# Mutating a nanobody against a Streptomyces anti-sigma factor antagonist

Target, an anti-sigma factor antagonist from an unclassified Streptomyces: MTSRPSAPKRLTTASRLIGQVTVLALTGAIDHDSVGHFAQGLAAIQGPAPKRIVVDFTQVTFMDSTGINVLVSTYRALQGSDGWIRVAGAAEGVLRVIQIVGVDTVIPCYSALEQALEA

Starting nanobody binder, numbered sequentially along its chain: QVQLQESGGGLVQAGGSLRLSCAASGHTSSVYTYGWFRQAPGKEREFVGAINDVVGRTSYADSVKDRFTISRDNAKNTVYLEMNNLKPEDTAVYYCAALEEFSLSAPSPEQYSYWGQGTQVTVSS

Nothing here is measured in a laboratory; structures and outcomes alike are computed predictions.

## Glycine in place of Phe102

The starting design is our first reference. Its Phe102, in CDR3, packs against target Ile68, Val72, Val101 and Val103. Does predicted binding drop with glycine?

Result: Yes, sharply. No reliable pose emerges, probably because glycine leaves this hydrophobic patch uncovered.

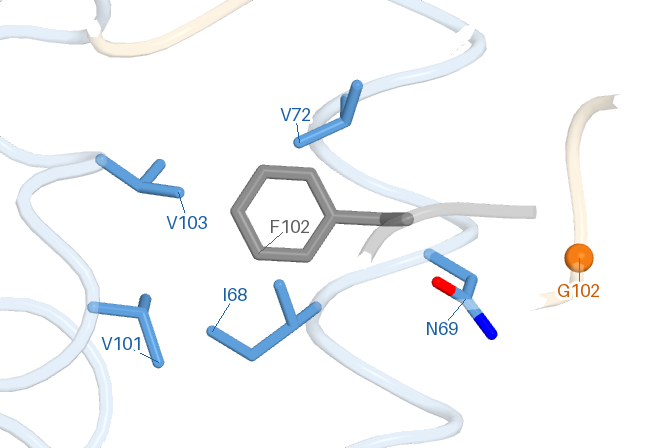
Glycine (orange) in place of Phe102 (gray), overlaid on the reference pose near target Ile68, Val72, Val101 and Val103 (blue). Dashes in these pictures mark polar contacts in a single prediction; a bond that most other predictions lack is treated as absent in the text.

## Arginine in place of Ser29, leucine in place of Val54, glycine in place of Arg57

Binder Ser29 (CDR1) makes a backbone hydrogen bond with target Arg76. In CDR2, Val54 rests against target Val72 and Tyr75, while Arg57 hydrogen-bonds to the target's Ile100 backbone. True or false: candidate and reference are predicted to bind about equally?

Result: False; the candidate fares far worse. Its placement is uncertain, and no single mutation can be blamed.

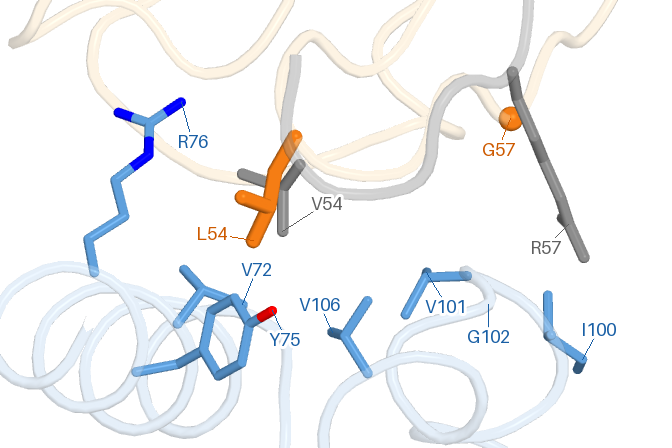
Leucine at 54 and glycine at 57, with target Val72, Tyr75 and Ile100.

## Asparagine in place of Ser29

This time only binder Ser29, hydrogen-bonded to target Arg76, changes. Does the modelled grip tighten?

Result: Seemingly yes, and this becomes the reference. Asparagine keeps the same backbone bond, so the contacts do not explain the gain.

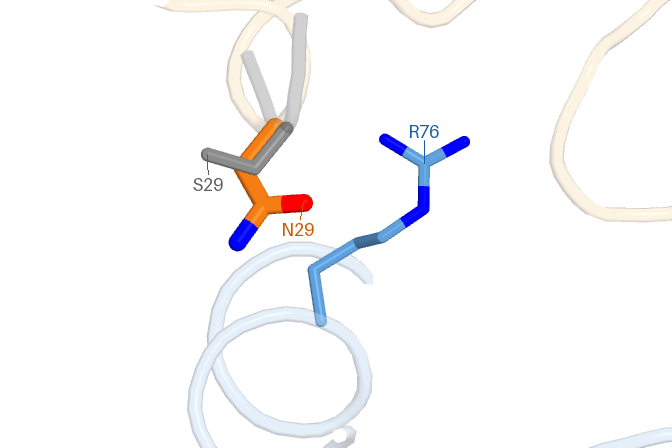
Asparagine at 29, with target Arg76.

## Aspartate in place of Val55

Binder Val55, in CDR2, lies against target Gly102 and Val103. Does aspartate enhance predicted binding?

Result: No, it greatly reduces it, leaving no dependable pose. Burying a charge against this nonpolar surface is probably costly.

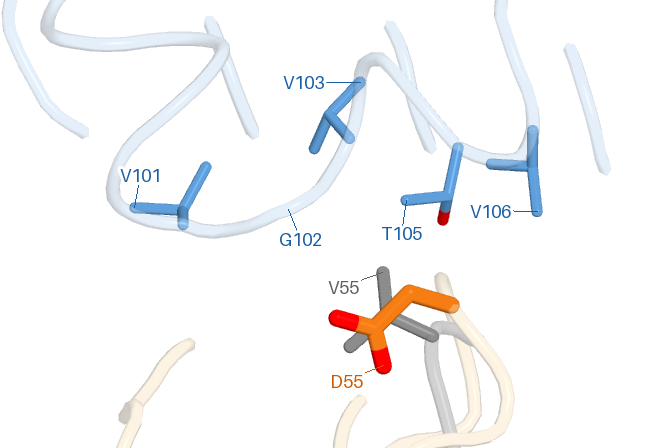
Aspartate at 55, with target Gly102, Val103 and Val106.

## Phenylalanine in place of Arg57

Say we replace binder Arg57, which hydrogen-bonds to the target's Ile100 backbone, with phenylalanine. Is the prediction gain, loss or no real change?

Result: A large loss, with no convincing pose. The ring cannot donate that hydrogen bond, which may be part of the reason.

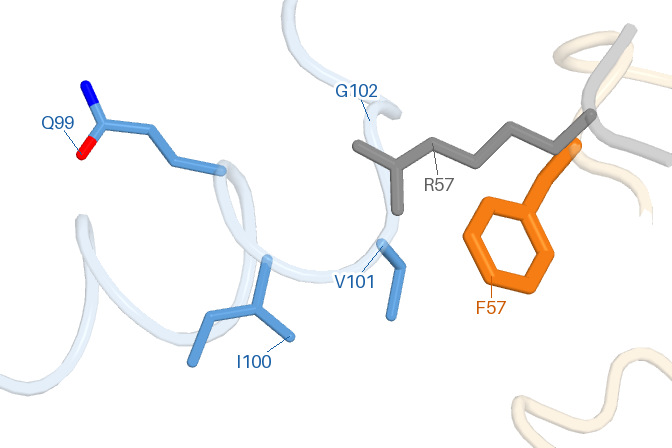
Phenylalanine at 57, with target Ile100 and Val101.

## Isoleucine in place of Thr28, glutamate in place of Val31, asparagine in place of Val54

In the binder's CDR1, Thr28 grazes target Arg76 and Val31 makes a backbone hydrogen bond with it. Binder Val54 contacts target Val72. Does computed binding drop?

Result: Yes, steeply, and the pose is unresolved. Making two valines polar may spoil the packing, but the three effects cannot be separated.

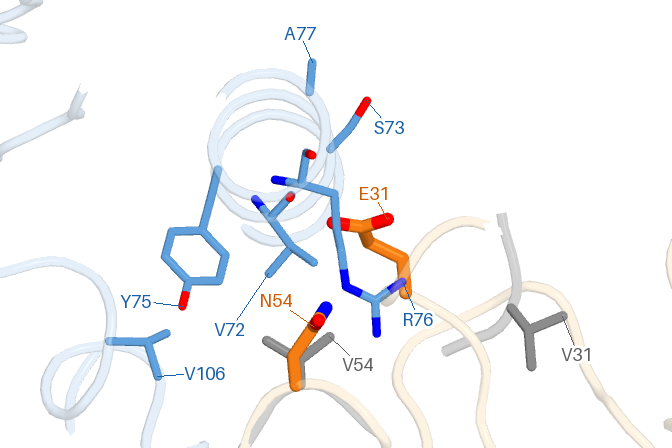
Asparagine at 54 and glutamate at 31, overlaid on the reference pose near target Val72, Tyr75 and Arg76.

## Aspartate in place of Asn29, tyrosine in place of Phe102, isoleucine in place of Leu104

Binder Asn29 hydrogen-bonds to target Arg76, Phe102 covers the hydrophobic patch, and Leu104 (CDR3) touches target Val101. True or false: predicted binding about equals that of the reference?

Result: True, and the reference stays. Tyr102 keeps the packing and adds a hydrogen bond to the target's Val101 backbone, which Ile104 also flanks. However, Asp29 only brushes Arg76, binder Asp53 loses a backbone bond with Arg76, and binder Val55 leaves target Val103. Gains and losses may cancel.

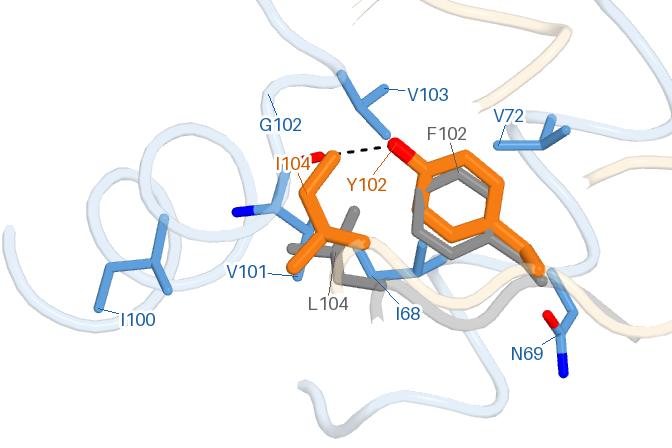
Tyrosine at 102 and isoleucine at 104, with target Ile68, Val72, Val101 and Val103.

## Leucine in place of Tyr32

Binder Tyr32, in CDR1, leans on target Val72 and Arg76. Is leucine predicted to hold the target more tightly?

Result: Seemingly yes, and it joins the reference. Leu32 packs against Arg76. Binder Phe102 gains a backbone hydrogen bond with target Asn69, although binder Asp53 loses its backbone bond with Arg76. The smaller side chain may let the loops settle better.

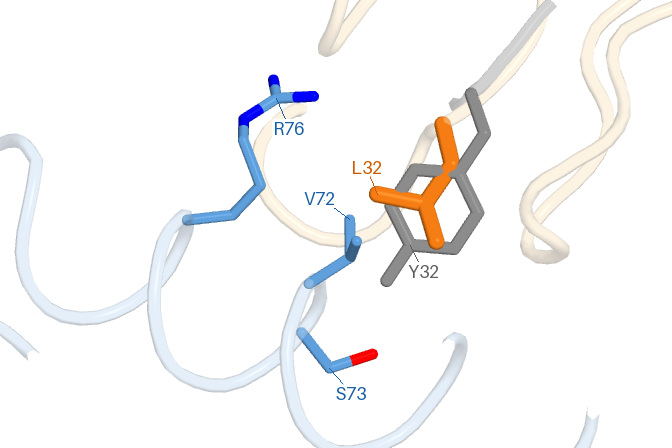
Leucine at 32, with target Val72 and Arg76.

## Leucine in place of Arg57

Binder Arg57 now touches target Val101 as well as bonding to the Ile100 backbone. Does leucine enhance modelled binding?

Result: No, it reduces it severely. The Val101 contact survives but the hydrogen bond does not, suggesting that nonpolar packing alone is insufficient here.

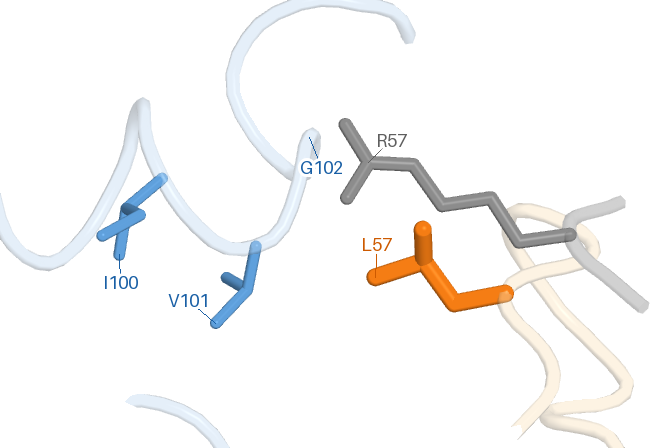
Leucine at 57, with target Ile100 and Val101.

## Tyrosine in place of Phe102

Binder Phe102 covers the hydrophobic patch and makes a backbone bond with target Asn69. With tyrosine as the only mutation, should we expect gain, loss or no real change?

Result: A predicted loss. Tyrosine keeps those contacts and bonds to the target's Val101 backbone, but binder Val55 parts from target Gly102 and Val103. That lost packing may outweigh the new bond.

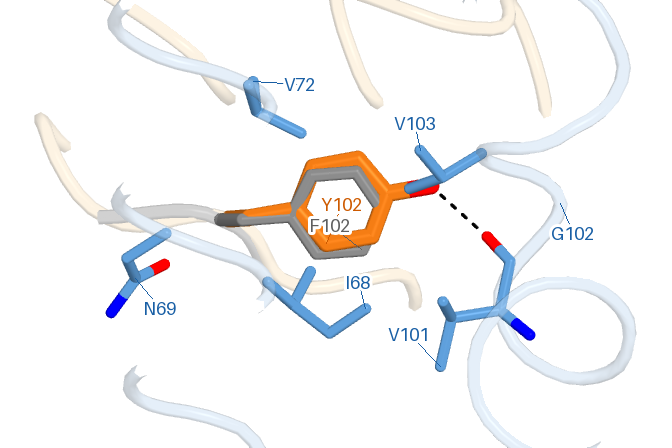
Tyrosine at 102, with target Asn69, Val101, Gly102 and Val103.

## Glycine in place of Asp53

Binder Asp53, in CDR2, forms a salt bridge with target Arg76. Does predicted binding drop with glycine?

Result: Yes, by a wide margin. Glycine hardly reaches Arg76, and the missing charge pair is the likely cause.

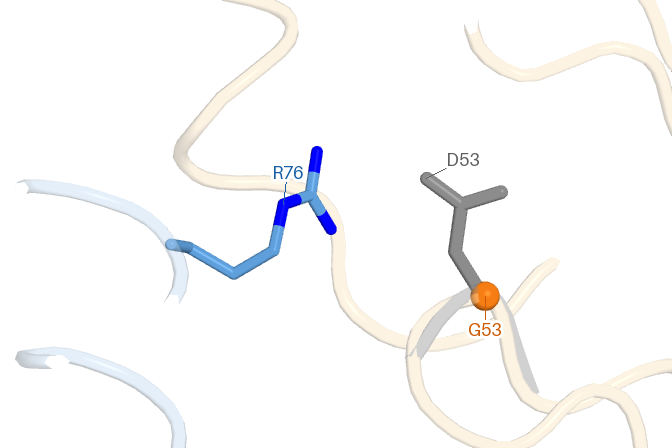
Glycine at 53, with target Arg76.

## Tyrosine in place of Asn29

In the current reference, binder Asn29 only skims target Arg76. True or false: tyrosine gives about the same computed binding?

Result: True, so asparagine stays. Tyrosine also makes only glancing contact, though binder Val55 loses touch with target Val103. This peripheral position seems to have room for a ring.

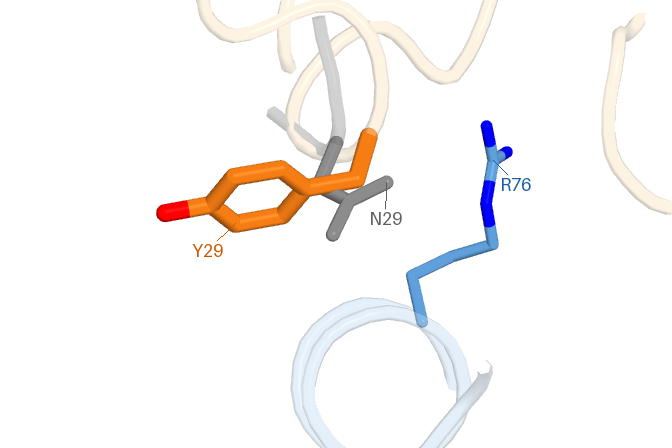
Tyrosine at 29, with target Arg76.

## Alanine in place of Leu32

Binder Leu32 sits against target Arg76. Does the modelled grip tighten with alanine?

Result: Seemingly not; it loosens greatly, and no trustworthy pose remains. Alanine is probably too short to fill the space that leucine or tyrosine occupies.

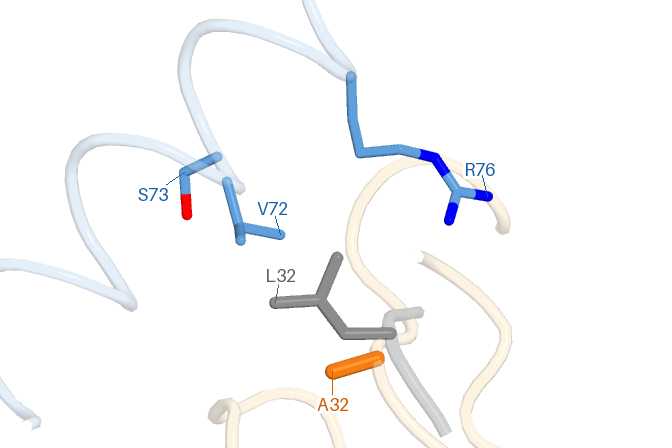
Alanine at 32, with target Val72 and Arg76.

## Isoleucine in place of Val55, valine in place of Glu100, tyrosine in place of Phe102

Binder Val55 contacts target Gly102 and Val103, Glu100 (CDR3) has no lasting target contact, and Phe102 covers the hydrophobic patch. Does this candidate enhance predicted binding?

Result: Yes, and all three mutations enter the reference. Ile55 packs against target Gly102 and Val106, while Val100 still has no stable partner. Tyr102 keeps the ring's contacts and bonds to the target's Val101 backbone. Binder Arg57 loses its bond to target Ile100, so that bond cannot be arginine's whole value. Isoleucine may restore the packing lost with tyrosine alone, but no candidate isolates this.

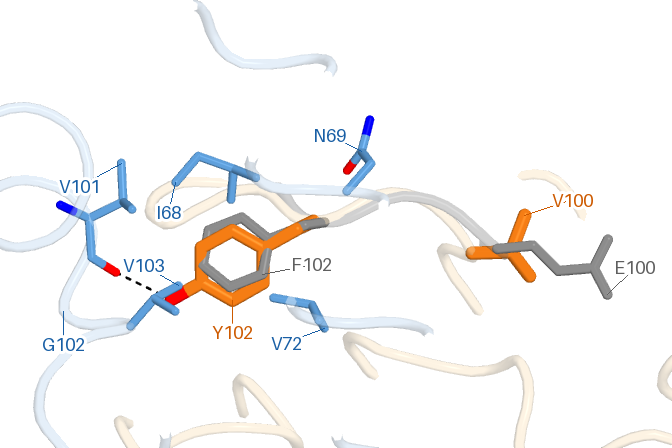
Tyrosine at 102 and valine at 100, with target Ile68, Asn69, Val72 and Val101.

## Aspartate in place of Asn29

Say we put aspartate in place of binder Asn29, which lightly touches target Arg76. Is the prediction gain, loss or no real change?

Result: Loss, so the reference stands. Despite its opposite charge, Asp29 forms no salt bridge and only grazes Arg76. The binder's framework Arg72 is no longer close to Arg76, which should ease repulsion, so the contacts leave this loss unexplained.

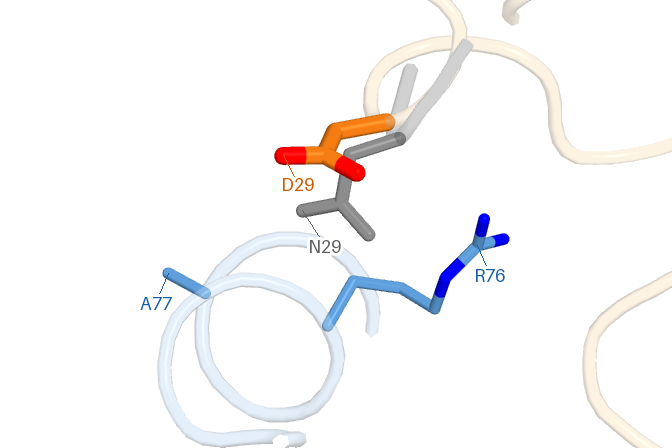
Aspartate at 29, with target Arg76 and Ala77.

## What this target wants

The best design carries Asn29, Leu32, Ile55, Val100 and Tyr102. It has a confidently modelled interface and is predicted to bind far better than the start.

Final sequence: QVQLQESGGGLVQAGGSLRLSCAASGHTNSVLTYGWFRQAPGKEREFVGAINDVIGRTSYADSVKDRFTISRDNAKNTVYLEMNNLKPEDTAVYYCAALVEYSLSAPSPEQYSYWGQGTQVTVSS

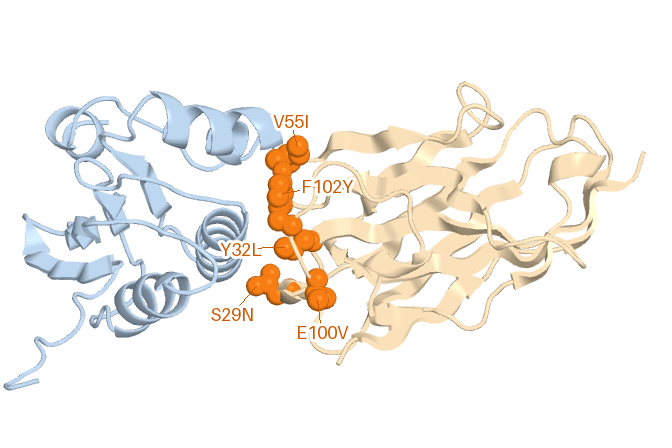
The final complex, with the target pale blue, the binder pale orange and mutated side chains as orange spheres.

The predictions favor an aromatic ring at binder position 102, covering target Ile68, Val72, Val101 and Val103. Phenylalanine serves, while tyrosine comes out ahead only alongside Ile55 and Val100. Nonpolar binder residues surround it: valine or isoleucine at 55 against target Gly102, Val54 against target Val72 and Tyr75, and Leu104 against target Val101.

At target Arg76, they favor a salt bridge from binder Asp53, a backbone bond from Val31 and packing from Leu32. Arginine is preferred at binder position 57, and the peripheral position 29 takes asparagine or tyrosine.

They disfavor glycine at binder positions 53 and 102, alanine at 32, leucine or phenylalanine at 57, and aspartate at 55 or, as a lone mutation, at 29.